A phenylalanine in one of the target's helices lay against two phenylalanines of the starting binder, forming an aromatic cluster among polar side chains and loops. The target was a cyanobacterial histidine kinase, possibly a single domain of it, and the binder was a nanobody of 124 residues. Nothing was measured in a laboratory: all structures and outcomes were computed.

Target sequence: MSAEFARTLPPELEEIFTQHQDPDELFSKLIPALGQILDCDRTFLYLRHPQTRWGRVPYCWCKDSSIPQVYDPDWKPEPESLVEEDPMFAAAVRTEPSIFVEDVETASPKVLNRDFEQENFGHRALIHAHLCQEGQLWGILQPCTFDRPRIWVKSDRALISETIQRLTPLAAIWVQQSAPG

Starting binder: QVQLQESGGGLEQAGDSLRLSCAASGLTSSKSNSGWFRQAPGKEREFVAYINWLFDFSYYTNSVKGRFTISRDNAKNTVYLQMNSLKPEDTAVYYCARPQPNSSGNPLRATYYWGQGTQVTVSS

A model of the two together, with the target as the first chain:
Amino acid sequence: MSAEFARTLPPELEEIFTQHQDPDELFSKLIPALGQILDCDRTFLYLRHPQTRWGRVPYCWCKDSSIPQVYDPDWKPEPESLVEEDPMFAAAVRTEPSIFVEDVETASPKVLNRDFEQENFGHRALIHAHLCQEGQLWGILQPCTFDRPRIWVKSDRALISETIQRLTPLAAIWVQQSAPG
Amino acid sequence: QVQLQESGGGLEQAGDSLRLSCAASGLTSSKSNSGWFRQAPGKEREFVAYINWLFDFSYYTNSVKGRFTISRDNAKNTVYLQMNSLKPEDTAVYYCARPQPNSSGNPLRATYYWGQGTQVTVSS
């Protein structure tokens, strides 16, 4: 049972984790590779300091130029209203499990605020993957699609679970070294 | 009755800079994304720049990246377009845009309230 249920990353992603010591180089290779493997439209990585609540989007991949970037090169304080307006962000801060949204238009209002999502991002489907370590949220990884729902199958969910497990310690180190204050 | 009032258009030479402003009133919410579009003679209106009110994410059409900057002043409910290194291809009527309620956060998919437009003309 243990060998058959052992989960490994696809070789392409495993190679990225083993070949890149610099977190910036690793993230810049990982985010596009993940987006391509998932066959999604956009994948972005939000990184934040759990105590100071400063964050930024240093990595965003779009499959082509018709997809809007959500890149933010600067550290900024998280909006104070974000926890109240975005149930997915609130769940992330509570270090709850990652959220898989197959269709924003039919999702429960307990899971997401449709008006907030539509006004700020416009996703049709998304993964809200929580980079949690020792009770702290260090980031959120968000693959998404526009204009179509997406069934996140078991292999997609396993890929995300394994990826964030490997990614989270690196993200925490990067944030601690890079975030102001 | 949303009202959008552009200002700052004019005649410039290639390489010059120009700053457009758009003041808004009558919005149902003080929290609103903002954009700029333009329409050259004989062409369809095209996206130029957009800023998200909450996160300040900025989007630009490729032909203006690095030359144009969108910004906003929340206290004045005003959005700006700083246009540097102007080219004759930038000649157009520039329209301020504010998304209607429940509109998409994707600037290319949103439905907008529009301003009257301001002419920008760039000679070689």

Numbering runs sequentially along each chain, without an antibody numbering scheme. That central target residue was Phe121, and its partners were Phe55 and Phe57 in the binder's CDR2 loop, with CDR1 and CDR3 making further contacts. Each design was built from and compared with the best binder so far, called the template. All edits were made in the binder.

## Design 1: Arg109Leu

Arg109, in CDR3, formed a salt bridge with the target's Asp147. Arg109Leu was predicted to weaken binding, and the template stayed. Leucine made no lasting contact with the target. Shorter and uncharged, it could not pair with a carboxylate, which probably explained the loss.

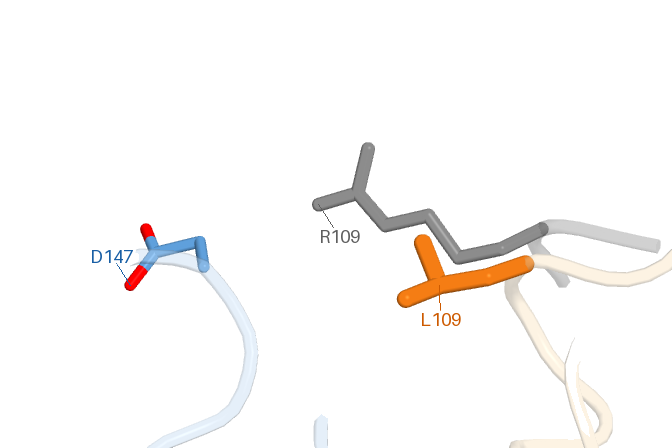
Arg109Leu beside the target's Asp147, with the old side chain gray, the new one orange and target residues blue. Throughout, dashed lines are the polar contacts of just the one model drawn; the text goes by what most predictions agree on, which may be fewer bonds.

## Design 2: Ser58Ile

Ser58, in CDR2, had no steady partner on the target. For predicted binding, Ser58Ile was beneficial, and this design became the template. The backbone of Ile58 hydrogen-bonded to that of the target's Tyr71. Elsewhere, binder Leu108 gained contact with target Ser66, while binder Trp53 lost its hydrogen bond to target Glu119. Isoleucine favors an extended backbone, so it may have steadied this segment for pairing.

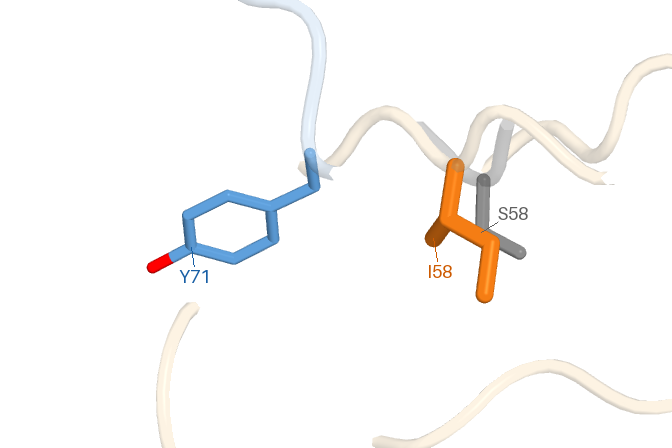
Ser58Ile and the target's Tyr71.

## Design 3: Tyr59Phe

Tyr59, in CDR2, rested on the target's loop residues Pro68, Gln69 and Val70. In the computational screen, Tyr59Phe was predicted to reduce binding and was dropped. Phenylalanine kept the same partners, so the contacts did not explain the result. The missing hydroxyl may have mattered in this partly polar setting.

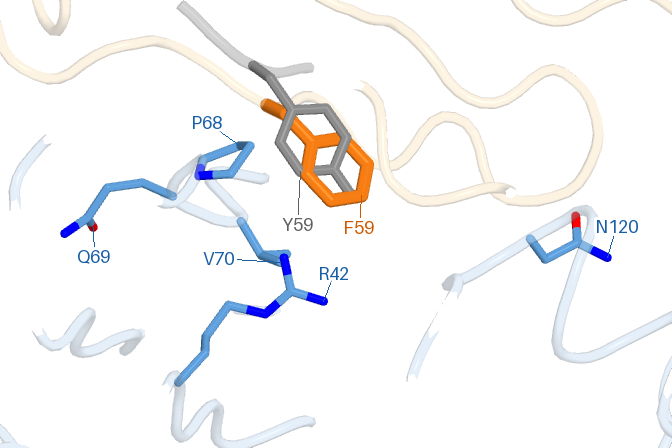
Tyr59Phe with the target's Arg42, Pro68, Gln69, Val70 and Asn120.

## Design 4: Ile58Ser, Ser104Pro, Leu108Gly

Ile58 paired with the backbone of target Tyr71. In CDR3, Ser104 grazed target Gln118, Glu119 and Gly122, and Leu108 lay against target Ser66. Modeling suggested that Ile58Ser, Ser104Pro and Leu108Gly together loosened binding greatly, so none was kept. The binder could not be placed with confidence. Proline restricts a backbone and glycine frees it, so CDR3 may have changed shape, but the effects could not be separated.

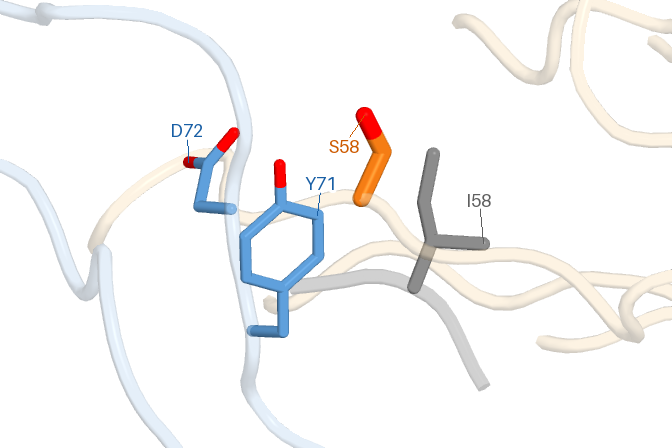
Ile58Ser near the target's Tyr71 and Asp72.

## Design 5: Asn102Leu

Asn102, in CDR3, made a backbone hydrogen bond with the target's Gln118. With Asn102Leu applied, binding was expected to stay about flat, and the template was retained. Leucine leaned on target Asp115 and Glu119 and made a backbone hydrogen bond with the latter. One set of contacts apparently replaced another of similar worth.

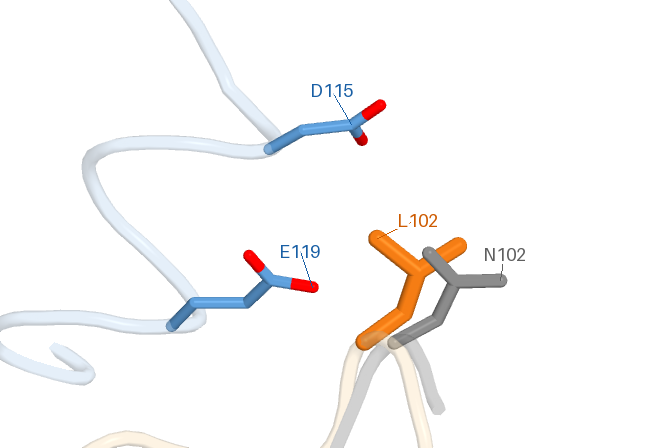
Asn102Leu with the target's Asp115 and Glu119.

## Design 6: Phe57Met, Ile58Tyr, Gly105His

Phe57 nestled against the target's Val57, Val70, Asp72 and Phe121. Ile58 paired with the backbone of target Tyr71, and Gly105, in CDR3, with that of target Gln118 and Glu119. Carrying Phe57Met, Ile58Tyr and Gly105His, the binder was severely impaired in predicted binding, and the edits were discarded. No reliable complex emerged. Histidine may have crowded the close backbone approach that glycine allowed, though either CDR2 edit could also have been responsible.

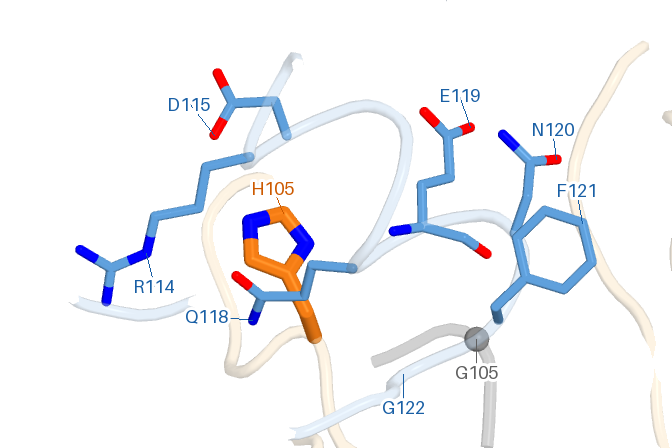
Gly105His, laid onto the template's pose, beside target residues including Gln118, Glu119 and Asn120.

## Design 7: Asp56Glu, Phe57Met, Ile58Ser

In CDR2, Asp56 touched target Lys76, Phe57 lay against target Val57, Val70, Asp72 and Phe121, and Ile58 bonded to the backbone of target Tyr71. Asp56Glu, Phe57Met and Ile58Ser were predicted to weaken binding sharply, leaving the template in place.

Glu56 added a backbone hydrogen bond with Lys76, and Met57 kept the old partners except Asp72. Ser58 still paired with Tyr71, showing that this bond did not require isoleucine, and also bonded to Asp72. Binder Phe47 reached target Pro68, but binder Phe55 and Asn106 left target Pro79 and Pro68, respectively. The new hydrogen bonds perhaps could not offset the loss of a rigid ring and a branched side chain.

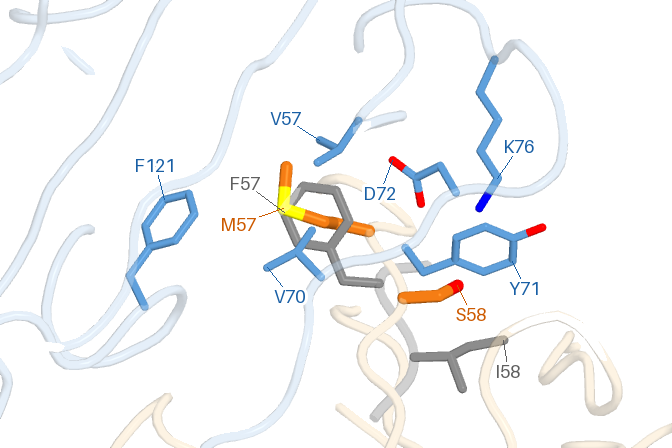
Phe57Met and Ile58Ser among the target's Val57, Val70, Tyr71, Asp72, Lys76 and Phe121.

## Design 8: Leu54Phe

Leu54, in CDR2, touched the target's Pro79 and Phe116. For predicted binding, Leu54Phe was highly beneficial, and it entered the template. The ring kept both partners and extended to target Leu82 and Glu85, although binder Phe55 lost touch with Pro79. A broader, flat side chain probably covered this largely nonpolar patch more fully than leucine had.

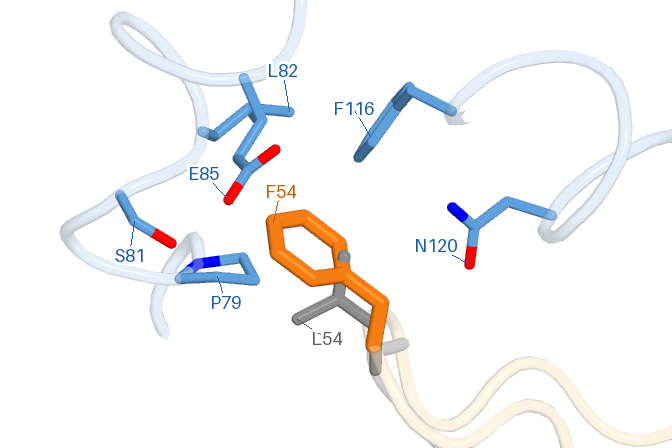
Leu54Phe with target residues including Pro79, Leu82, Glu85 and Phe116.

## Design 9: Phe55Ile, Tyr59Phe, Ser104Val

Phe55 sat among the target's Leu82, Phe116, Asn120 and Phe121. Tyr59 covered target Pro68 through Val70, and Ser104 only brushed target Gln118 and Gly122. The screen predicted that Phe55Ile, Tyr59Phe and Ser104Val would greatly weaken binding, and they were set aside. The binding position became uncertain. Tyr59Phe had already been unfavorable alone, and removing a ring from the aromatic cluster plausibly added to the cost.

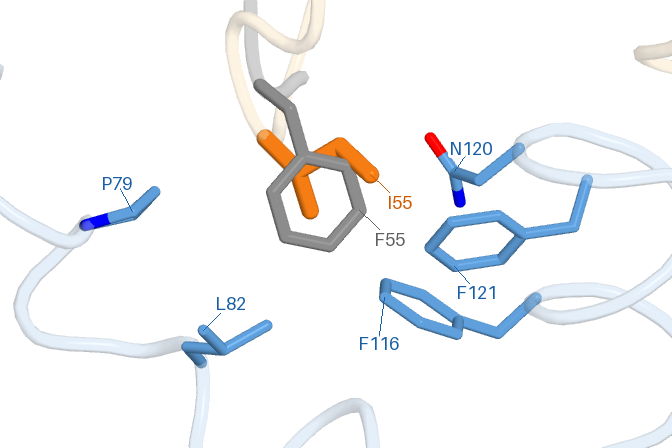
Phe55Ile with the target's Pro79, Leu82, Phe116, Asn120 and Phe121.

## Design 10: Ile58Val

In the current template, Ile58 both paired with the backbone of target Tyr71 and packed against that residue. The modeled complex suggested that Ile58Val loosened binding, so isoleucine stayed. Valine preserved both interactions, and binder Asp56 gained a backbone hydrogen bond with target Lys76. The contacts offered no clear cause. Since valine also favors an extended backbone, its smaller nonpolar surface was the likelier shortcoming.

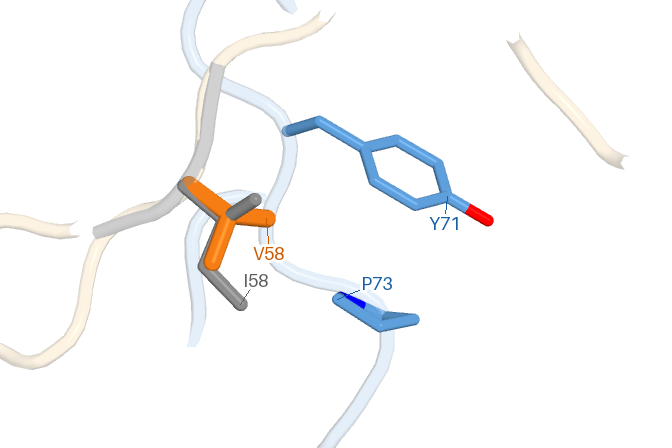
Ile58Val beside the target's Tyr71 and Pro73.

## Design 11: Asn52Tyr, Phe57Tyr, Gly105Leu

Asn52, in CDR2, hydrogen-bonded to target Asn120. Phe57 occupied its patch beside target Val70 and Phe121, and Gly105 paired with the backbone of target Gln118. With Asn52Tyr, Phe57Tyr and Gly105Leu, binding was expected to go down steeply, and the template stood. No trustworthy placement was found. Every edit added bulk at an existing contact, so crowding was plausible, but its source was unresolved.

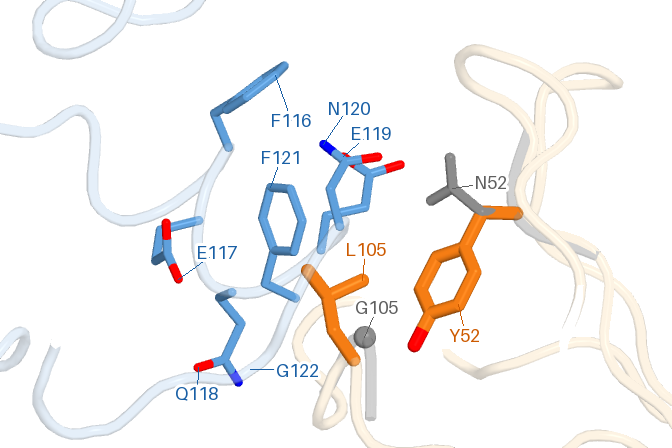
Gly105Leu and Asn52Tyr, laid onto the template's pose, beside the target's Phe116 through Gly122.

## Design 12: Asn33Gly, Asp56Leu, Ser103Arg

Asn33, in CDR1, hydrogen-bonded to the backbone of target Glu119. Asp56 touched target Lys76, and Ser103, in CDR3, skimmed target Gln118 and Glu119. Carrying Asn33Gly, Asp56Leu and Ser103Arg, the binder was much poorer in predicted binding and was not pursued.

The binder shifted on the target. Gly33 and Arg103 made only glancing contact, while Leu56 met target Tyr46, Lys76 and Glu78. Binder Phe57 reached target Phe44 and Tyr46, and binder Lys65 reached target Tyr71. However, binder Asn52 lost its bond to target Asn120, and binder Phe55 left target Phe116 and Asn120. The new contacts seemed a poor exchange for that hold on the helix.

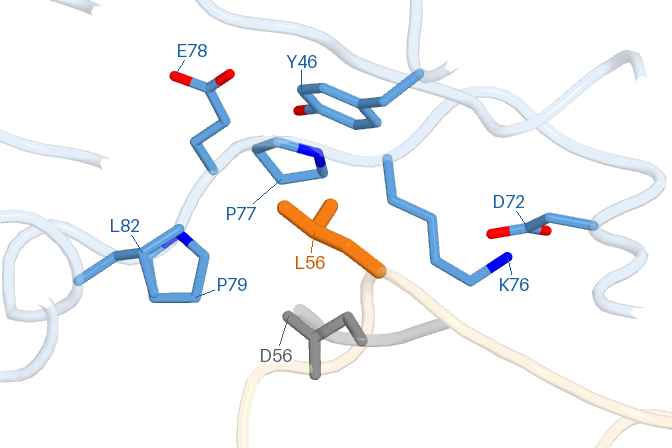
Asp56Leu, with the template laid onto the new pose, near target residues including Tyr46, Lys76 and Glu78.

## Design 13: Tyr59Lys

Tyr59 still lay across the target's Pro68, Gln69 and Val70. Tyr59Lys was predicted to weaken binding drastically and was rejected. The complex could no longer be modeled confidently. Lysine lacked a flat face for the loop, and its charge may have been unwelcome near target Arg42. Together with Tyr59Phe, this suggested that both ring and hydroxyl contributed.

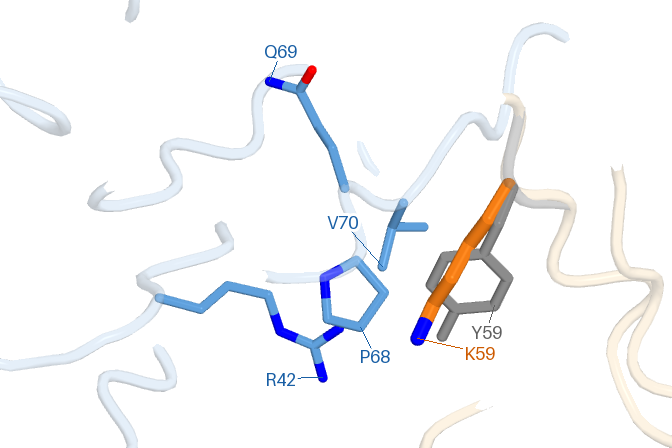
Tyr59Lys, laid onto the template's pose, with the target's Arg42, Pro68, Gln69 and Val70.

## Design 14: Ser103His

Ser103 made only fleeting contact with the target's Gln118 and Glu119. For predicted binding, Ser103His was strongly detrimental, so serine remained. Histidine touched the same residues just as lightly, and binder Asp56 gained a backbone hydrogen bond with target Lys76. These contacts did not account for the drop; CDR3 may have needed a small residue here to hold its shape.

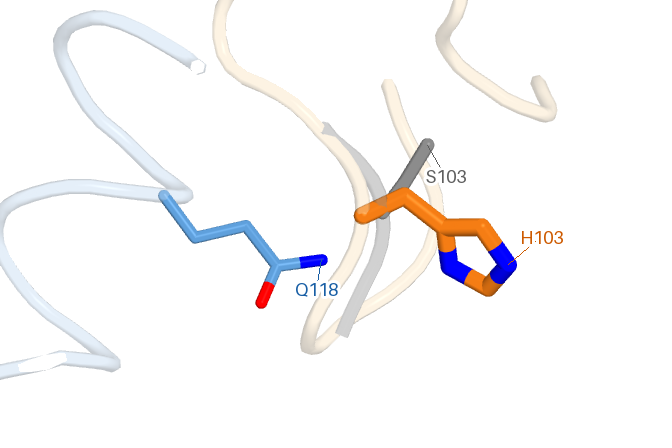
Ser103His beside the target's Gln118.

## Design 15: Phe55Leu, Asp56Tyr, Asn106Trp

Phe55 lay against target Leu82, Phe116, Asn120 and Phe121, Asp56 against target Lys76, and CDR3's Asn106 against target Pro68 and Phe146. In the screen, Phe55Leu, Asp56Tyr and Asn106Trp were predicted to weaken binding greatly, and none was carried forward.

The binder moved, and Leu55 had no persistent partner. Tyr56 spread over target Tyr46, Lys76, Glu78, Pro79 and Leu82, hydrogen-bonding to the first two, while Trp106 covered target Pro68 and Glu119 through Gly122. Other gains included a salt bridge from binder Lys31 to target Glu85. Yet binder Phe54 left Glu85, and binder Phe57 left target Val57 and Val70. The new rings apparently could not compensate for disturbing the original aromatic cluster.

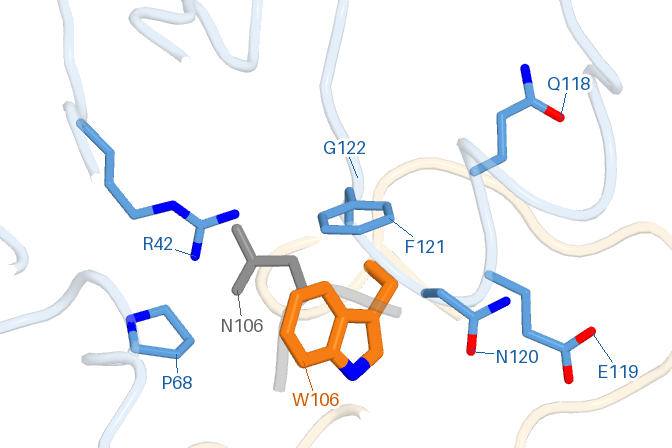
Asn106Trp with target residues including Pro68 and Glu119 through Gly122.

## Design 16: Ile58Leu, Asn102Gly, Leu108Phe

Ile58 paired with and leaned on target Tyr71, Asn102 made a backbone hydrogen bond with target Gln118, and Leu108 touched target Ser66. Modeling suggested that Ile58Leu, Asn102Gly and Leu108Phe together tightened binding, and this design became the template. Leu58 kept both interactions with Tyr71, Gly102 merely grazed Gln118, and Phe108 stretched across target Ser66, Ile67 and Pro68. Wider coverage of that loop was a plausible reason, although no edit was tested alone.

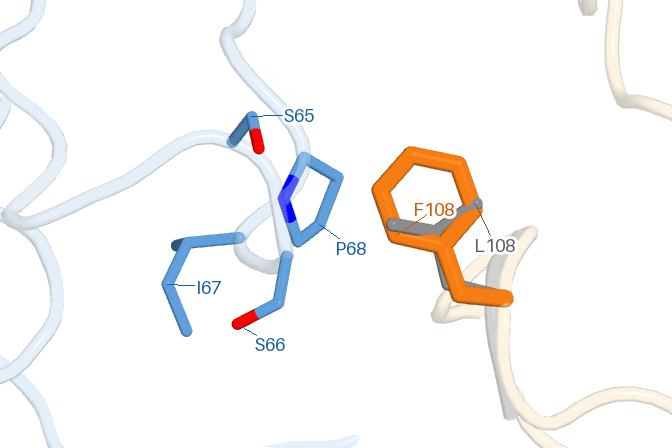
Leu108Phe with the target's Ser65, Ser66, Ile67 and Pro68.

## What the predictions favored

Design 16 was the best overall, with a confidently modeled interface and far better predicted binding than the start. It differed from the starting binder by Leu54Phe, Ser58Leu, Asn102Gly and Leu108Phe.

Final binder: QVQLQESGGGLEQAGDSLRLSCAASGLTSSKSNSGWFRQAPGKEREFVAYINWFFDFLYYTNSVKGRFTISRDNAKNTVYLQMNSLKPEDTAVYYCARPQPGSSGNPFRATYYWGQGTQVTVSS

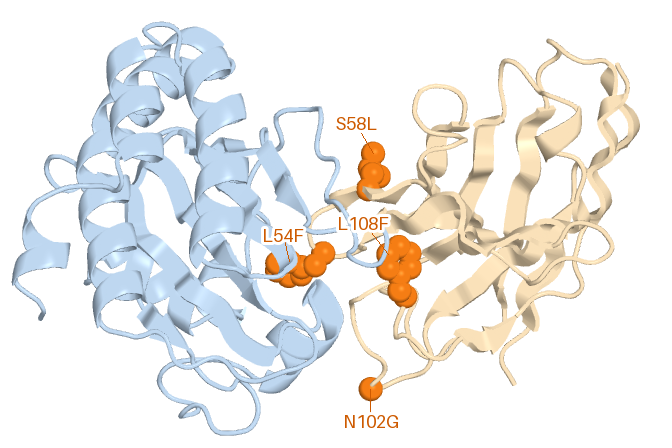
The final complex, with the target pale blue, the binder pale orange and side chains that differ from the start as orange spheres.

The predictions favored an aromatic CDR2: phenylalanines at binder positions 54, 55 and 57 over the target surface formed by Val57, Val70, Pro79, Leu82, Phe116 and Phe121, and tyrosine at 59 on target Pro68 through Val70. Position 54 had direct support, whereas 55 and 57 were only edited in combinations. Position 58 suited isoleucine or leucine beside target Tyr71, and 108 accommodated phenylalanine along target Ser66 through Pro68.

Around this core, the favored binders kept Arg109 for target Asp147, Asn33 and Asn52 for target Glu119 and Asn120, and Gly105 against the backbone of target Gln118. Position 102 appeared tolerant. The predictions argued against shrinking residue 58, replacing Tyr59 or Arg109, placing histidine at 103, and adding bulky contacts at the expense of the aromatic core.